Redesigning a minibinder for a Bacteroidota nucleotidyltransferase substrate binding protein

An arginine projects from a loop of the target, beside helices rich in arginine and lysine. This positively charged patch is the site, and it belongs to a nucleotidyltransferase substrate binding protein from Bacteroidota, possibly a single domain of it. All structures and shifts in binding here are computed, not measured.

Target: MASGKLDLGPLRRSLSALRKVTRMDLEDDVVRDAAVKRFEFTYEMSWKMMRRHLQWAGAQDLDYVPRRELFRLAARASLIDDPTRWFAYHEARNLTSHTYDEVSARKVTALLGAFVKDTATLMRRLKEHHA

Starting binder: QSFREELEDLYDRYYEAREEEGDDGDPEEVRELLEQVITRVVSRLKRLVEAGVSPGSSSVRFLLRQLIALIDEDDDAKALIRAAAQ

This is the structural model for those sequences.
């Protein structure tokens, strides 16, 4: 099966793309749409990397756990510091699936700073285990 | 090389160095790169202010967004911005 090494390249590239848009003018609708899309990709990659790490470390049946429980497990494994911030990212991701309106876009842009910081922490800790 | 291309190159080097922090990383290199990003942004901002460019202009707002993003992500950024502004 896998060698036990996670490929962090996709997460790294997604986070880099997200950082670039956070430095642009988020009052611009096109920029804001790009920020939402890049948040979505980065969020999806982040929790999938948490899951792959936990499976690598011996956890079973993770495909069946709710996302909130996955974040609690990731926190217990010291991959993330605060699962409640990741609960908020999950809620924001769900909003973008159901509505494309200014309220959901503003919720995402308001979370981007914390999300970038938390994702960078996750990536560094994954690197420490799988480098 | 344009200002924006230069700035993006500095950002890339800074974030790559931050990812390598640990046994293989060099904290002094990370700090030097952060300082270079900040100095480049603040120097440009100073020139625009001296030229009388409005605080509401797109150029000034762009530069301020760079500084705000760094403050959000790096605890050392505020002090380095203050030093560069003097």
């Amino acid at each position: 099966m896998a060698s036990g090494k996670l490929d962090l390249g996709p997460l790294r590239r997604s986070l880099s793309a997200l950082r670039k848009v956070t430095r642009m003018d988020l009052e611009d609708d096109v920029v804001r749409d790009a920020a939402v899309k890049r948040f979505e990709f980065t969020y999806e990659m982040s929790w999938k990397m948490m899951r792959r790490h936990l499976q690598w470390a011996g956890a079973q049946d993770l495909d069946y756990v709710p996302r909130r429980e996955l974040f609690r497990l990731a926190a217990r494994a010291s991959l993330i510091d605060d699962p409640t911030r990741w609960f908020a990212y999950h809620e924001a991701r769900n909003l973008t699936s159901h509505t494309y309106d200014e309220v959901s876009a503003r919720k995402v842009t308001a979370l981007l700073g914390a999300f970038v910081k938390d994702t960078a922490t996750l990536m560094r800790r994954l690197k420490e285990h799988h480098a | 090389q344009s200002f924006r291309e230069e700035l993006e190159d500095l950002y890339d080097r800074y974030y790559e160095a931050r990812e390598e922090e640990g046994d293989d990383g060099d904290p002094e290199e990370v700090r030097e790169l952060l300082e270079q990003v900040i100095t480049r942004v603040v120097s440009r901002l100073k020139r625009l202010v001296e030229a009388g460019v409005s605080p509401g202009s797109s150029s000034v707002r762009f530069l301020l967004r760079q500084l705000i993003a760094l403050i959000d992500e790096d605890d050392d950024a505020k002090a380095l911005i203050r030093a560069a502004a003097q």

The binder has 86 residues. From its first helix, Glu8 and Tyr11 meet that loop arginine, the target's Arg23, while Tyr15 rests on the target's Arg19. Its third helix also lines the site. Every change is made in the binder, and each mutant is compared with the parent, the best design so far.

Mutant 1. R65Q and D72Q alter helix 3, where Arg65 hydrogen-bonds to the backbone of target Met24 and Asp72 grazes target Gly113 and Lys117. Introduce them and predicted binding improves, so both are kept. Gln65 hydrogen-bonds to the backbone of target Thr22 and lies against Arg23, while Gln72 rests on target Gly113. Binder Asp75 gains a salt bridge to target Lys117. Shedding an arginine may suit this positive surface, though neither change is isolated.

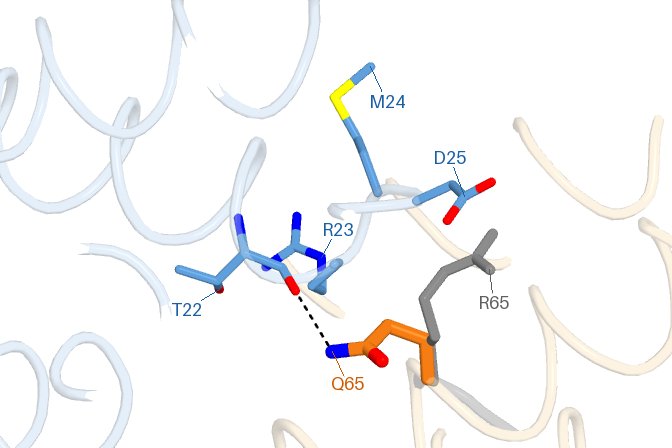
R65Q beside target Thr22 to Asp25, with the old side chain gray, the new one orange and target residues blue. In every panel, a dashed line is a polar contact in that particular model; a bond that most other predictions lack is treated as absent in the text.

Mutant 2. E21L replaces a helix 1 glutamate with no lasting target contact. With it in place, the binder plausibly binds better in the model, and this becomes the parent. Leu21 only brushes target Arg124 and Glu128, but binder Glu19 gains a salt bridge to target Lys127, and binder Asp23 no longer crowds target Glu128. The benefit may be indirect.

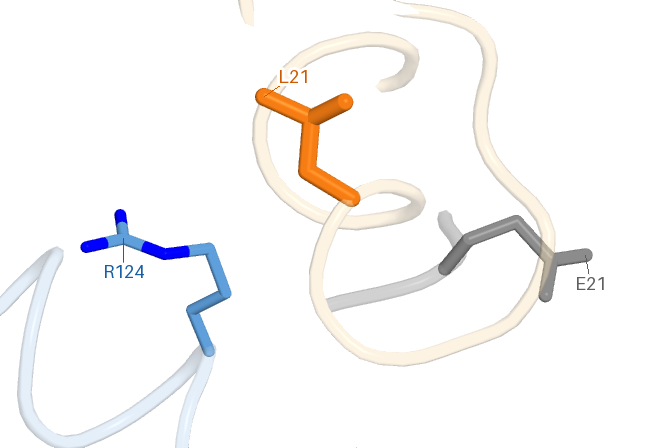
E21L near target Arg124, with the old binder overlaid on the new pose.

Mutant 3. Y11D and Q66N change residues lying against target Arg23, with Gln66 also hydrogen-bonding to its backbone. This mutant is predicted to bind far less avidly than the parent. No reliable complex emerges. Aspartate offers a complementary charge but lacks the broad ring on which an arginine can rest, which may be the cost.

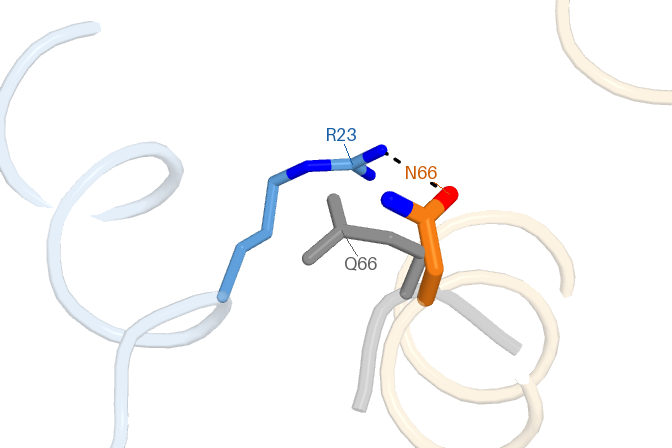
Q66N beside target Arg23.

Mutant 4. E8D shortens the glutamate that forms a salt bridge with target Arg23, and Y11S removes the ring beside it. With both in place, the binder falls far short of the parent in the prediction. Its position on the target becomes uncertain. Losing Tyr11 is a suspect again, though Asp8 may also lack the reach.

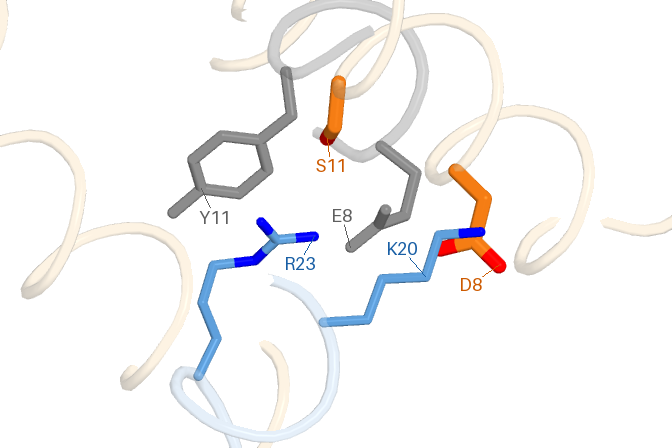
E8D and Y11S near target Lys20 and Arg23.

Mutant 5. E19D shortens a helix 1 glutamate that lies against target Met123 and forms salt bridges with Arg12 and Lys127. Edited this way, the binder is expected to bind less strongly. Asp19 keeps touching target Met123 and makes a backbone hydrogen bond with Lys127, but its charge now pairs with target Arg19. Glutamate's extra methylene seems necessary to reach the original partners.

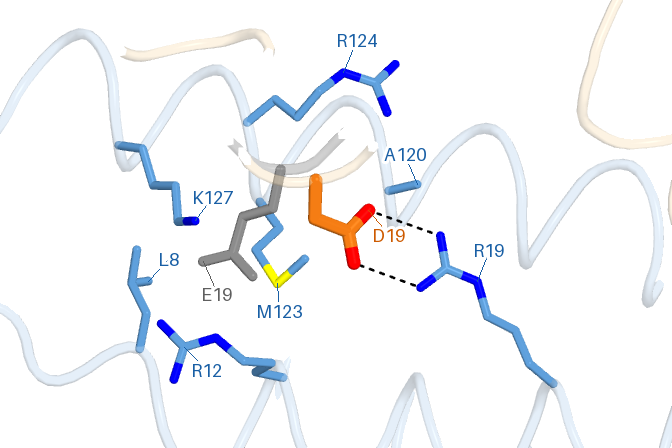
E19D among target Arg12, Arg19, Met123 and Lys127.

Mutant 6. R18A removes a helix 1 charge close to target Arg19 and Arg124, while Q66N shortens the glutamine bonded to the backbone of target Arg23. Introduce the pair and computed binding improves, so both carry forward. Ala18 just skims target Arg124, and Asn66 stays against Arg23 without the hydrogen bond. Relief of charge repulsion is a likely reason. Since Asn66 is acceptable here, Y11D looks the more damaging part of mutant 3.

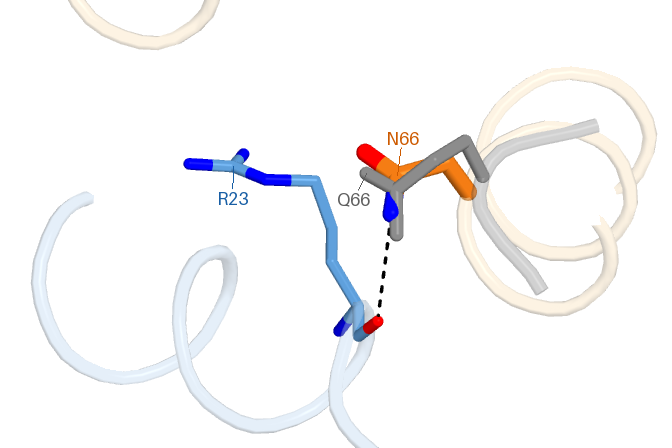
Q66N next to target Arg23.

Mutant 7. Q65M replaces the amide that hydrogen-bonds to the backbone of target Thr22 and touches Arg23 and Met24. In the model, this binder plausibly binds worse. Met65 still lies against target Arg23 and Met24 but cannot donate a hydrogen bond, suggesting that packing alone is insufficient here.

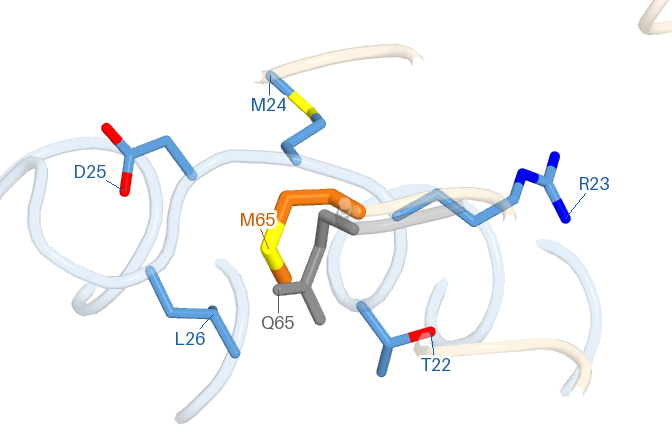
Q65M along the target from Thr22 to Leu26.

Mutant 8. E19D returns on the current parent, where Glu19 still pairs with target Arg12 and Lys127. The mutant is predicted to bind less avidly. Asp19 again turns to target Arg19. Binder Gly22 also loses a backbone hydrogen bond with target Glu128, and binder Asp23 leaves target Ala131, so the shortening may unsettle its neighbors.

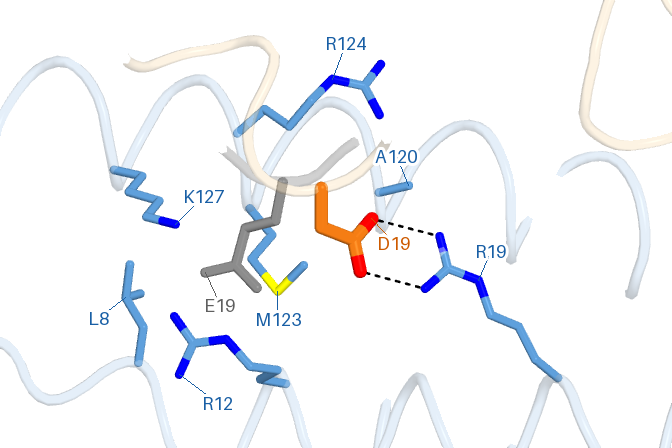
E19D with target Arg12, Arg19, Met123 and Lys127.

Mutant 9. E19K reverses the charge facing target Arg12 and Lys127, and F62N replaces a helix 3 ring that grazes target Arg23. With these in place, the binder badly underperforms the parent in the prediction. No trustworthy arrangement is found. Lysine among positive side chains is probably repelled, although F62N may contribute.

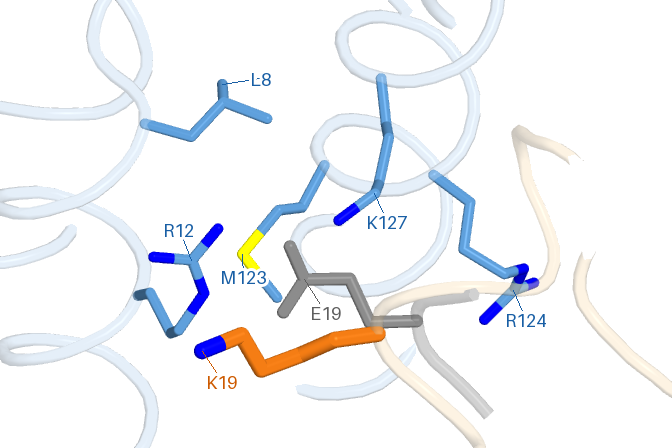
E19K overlaid on the parent's pose, near target Arg12, Met123 and Lys127.

Mutant 10. V53E alters a loop residue with no regular target contact, and Q65R restores arginine in place of the glutamine bonded to target Thr22. So edited, the binder is expected to bind far less strongly. The model cannot place it with confidence. Arg65 may be repelled by target Arg23, but the starting design accommodated it, so it may not explain the whole decline.

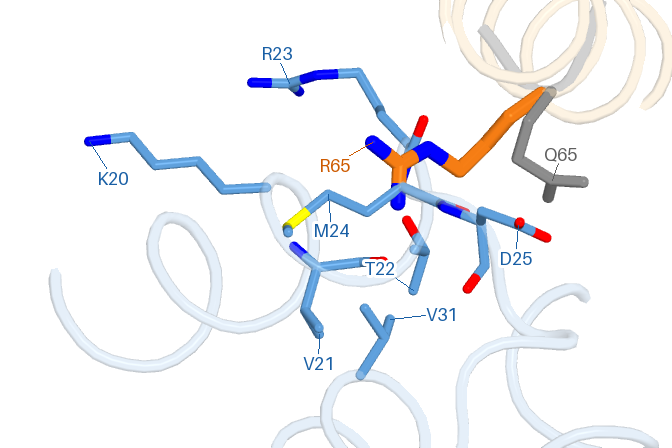
Q65R overlaid on the parent's pose, beside target Thr22 to Asp25.

Mutant 11. E20N and D23T remove helix 1 acids: Glu20 forms a salt bridge with target Lys127, and Asp23 touches target Lys127 and Ala131. Introduce them and predicted binding improves, giving a new parent. Asn20 hydrogen-bonds to target Lys127 and Thr23 rests against it. With binder Glu19 already pairing with that lysine, neutral neighbors may avoid crowding negative charges near target Glu128.

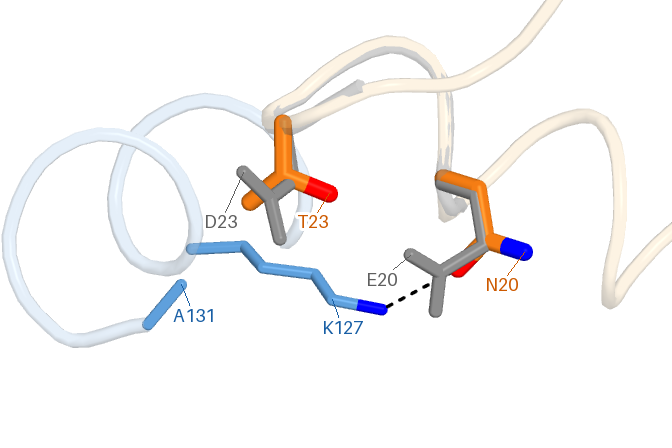
E20N and D23T near target Lys127 and Ala131.

Mutant 12. E19D is tried beside these neutral neighbors, with Glu19 still bridging target Arg12 and Lys127. The model suggests that this binder binds worse. Asp19 retains target Met123 and pairs with target Arg19, apparently still a poor exchange.

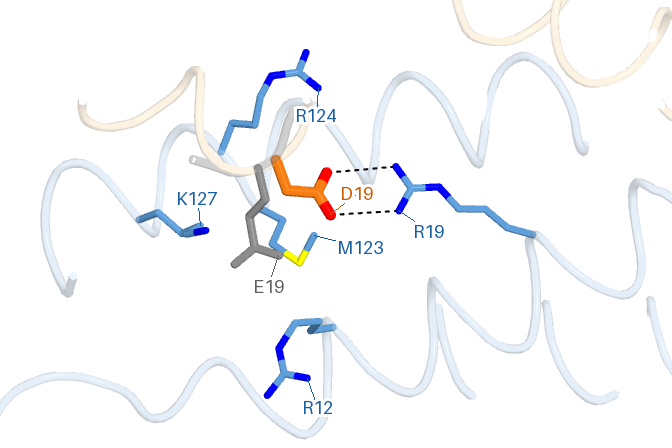
E19D near target Arg12, Arg19, Met123 and Lys127.

Mutant 13. E19D shortens the same bridging glutamate, and A83R alters a helix 4 residue without a stable target contact. The mutant is predicted to bind less avidly than the parent. Arg83 finds no partner, while Asp19 switches to target Arg19 as before, which probably accounts for the loss.

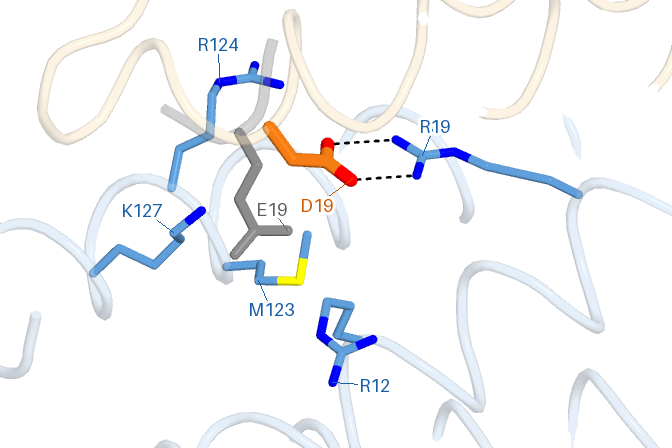
E19D amid target Arg12, Arg19, Met123 and Lys127.

Mutant 14. Y11R replaces the ring against target Arg23, and A69R enlarges a helix 3 residue that skims target Thr22 and Arg23. With both in place, the binder trails the parent by a wide predicted margin. No dependable complex results. Either arginine could repel target Arg23, and Arg69 may also be too bulky.

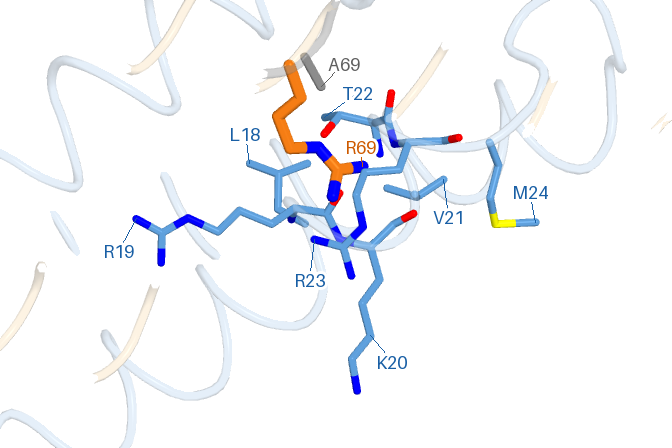
A69R overlaid on the parent's pose, beside target Leu18 to Met24.

Mutant 15. E19D, at the bridge to target Arg12 and Lys127, joins F62T, at the ring grazing target Arg23. Edited thus, the binder is expected to bind much less strongly. Asp19 pairs with target Arg19, while binder Glu73 loses its own salt bridge to that arginine. Thr62 lies on target Met24, and binder Gln65 comes off target Arg23. Disturbing both helices may compound the damage.

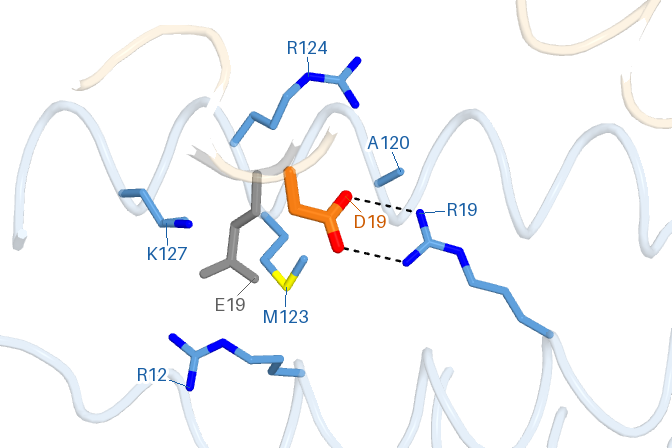
E19D with target Arg12, Arg19, Met123 and Lys127 around it.

Mutant 16. R4A changes a helix 1 residue with no lasting target contact, and F62T again removes the ring near target Arg23. Introduce these and predicted binding hardly shifts, so the parent stays. Thr62 lightly touches target Arg23 to Asp25, and binder Ser58 hydrogen-bonds to target Asp25. The ring appears dispensable while Glu19 is intact.

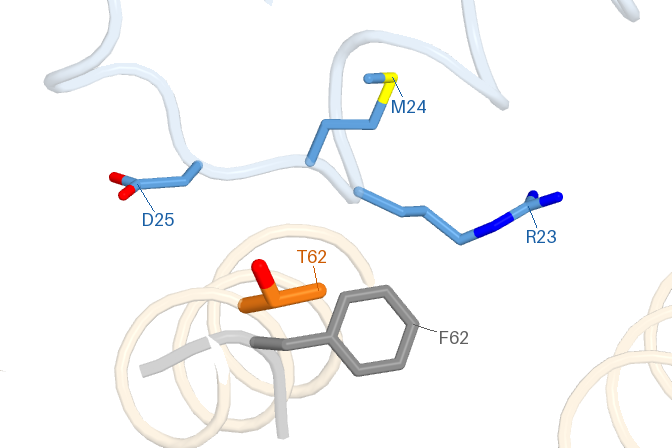
F62T beside target Arg23, Met24 and Asp25.

Mutant 17. L21F enlarges the leucine that brushes target Arg124. In the model, this binder plausibly binds worse. Phe21 makes no persistent contact, although binder Thr23 now touches target Glu128. The contacts do not clearly explain the decline.

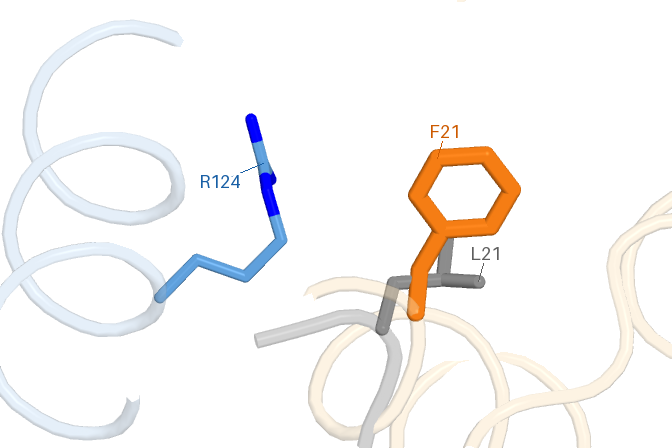
L21F near target Arg124.

Mutant 18. R13Q neutralizes a helix 1 arginine that makes no regular target contact. The mutant is predicted to bind about as well as the parent, which is retained. Gln13 is equally uninvolved, suggesting that removing positive charge helps little away from the interface.

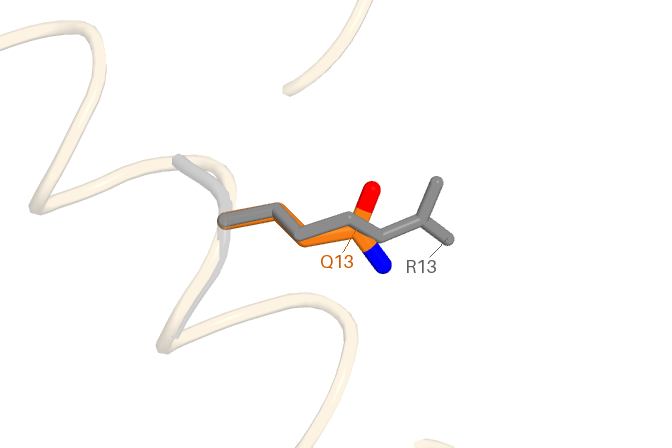
R13Q, with no target residue close enough to draw.

Mutant 19. Q72M replaces the glutamine on target Gly113, and E73Q neutralizes the glutamate that pairs with target Arg19 and lies against Val116 and Lys117. With both in place, the binder greatly underperforms the parent in the prediction. No reliable placement remains. Losing the salt bridge is a likely cause, but Met72 may share responsibility.

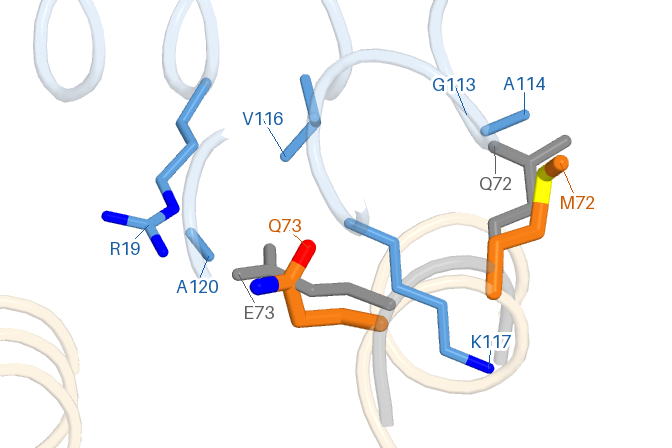
Q72M and E73Q overlaid on the parent's pose, near target Arg19, Gly113, Val116 and Lys117.

The best design overall is mutant 11, carrying R18A, E20N, E21L, D23T, R65Q, Q66N and D72Q. It is predicted to bind far better than the start, with a confidently modelled interface.

Final binder: QSFREELEDLYDRYYEAAENLGTDGDPEEVRELLEQVITRVVSRLKRLVEAGVSPGSSSVRFLLQNLIALIQEDDDAKALIRAAAQ

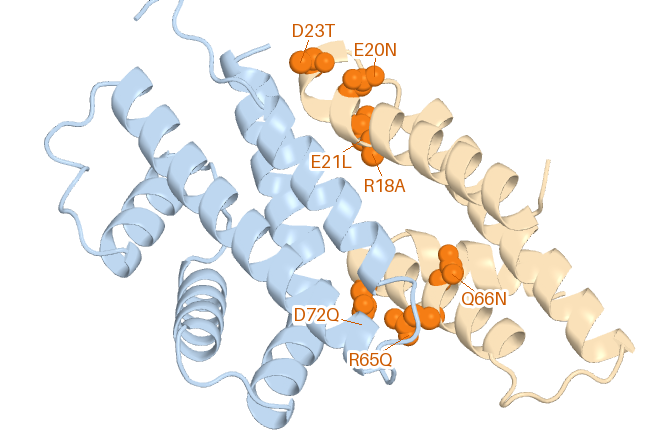
The final complex, with the target pale blue, the binder pale orange and side chains that differ from the start as orange spheres.

The predictions favor a binder that answers this positive site with well-placed acids. The clearest case is Glu19, long enough to reach target Arg12 and Lys127. Binder Glu8, Glu73 and Asp75 pair with target Arg23, Arg19 and Lys117, respectively, and binder Arg61 meets target Asp25. The rings of binder Tyr11 and Tyr15 support target Arg23 and Arg19, though none of these other positions is tested alone.

Around them, the predictions favor neutral side chains: a hydrogen-bonding glutamine at binder position 65, amides at 20, 66 and 72, threonine at 23, leucine at 21 and alanine at 18. They disfavor shortening Glu19, methionine at 65 and phenylalanine at 21. On the evidence of paired changes, they also warn against losing Tyr11, neutralizing Glu73 or placing positive charge opposite the target's arginines and lysines.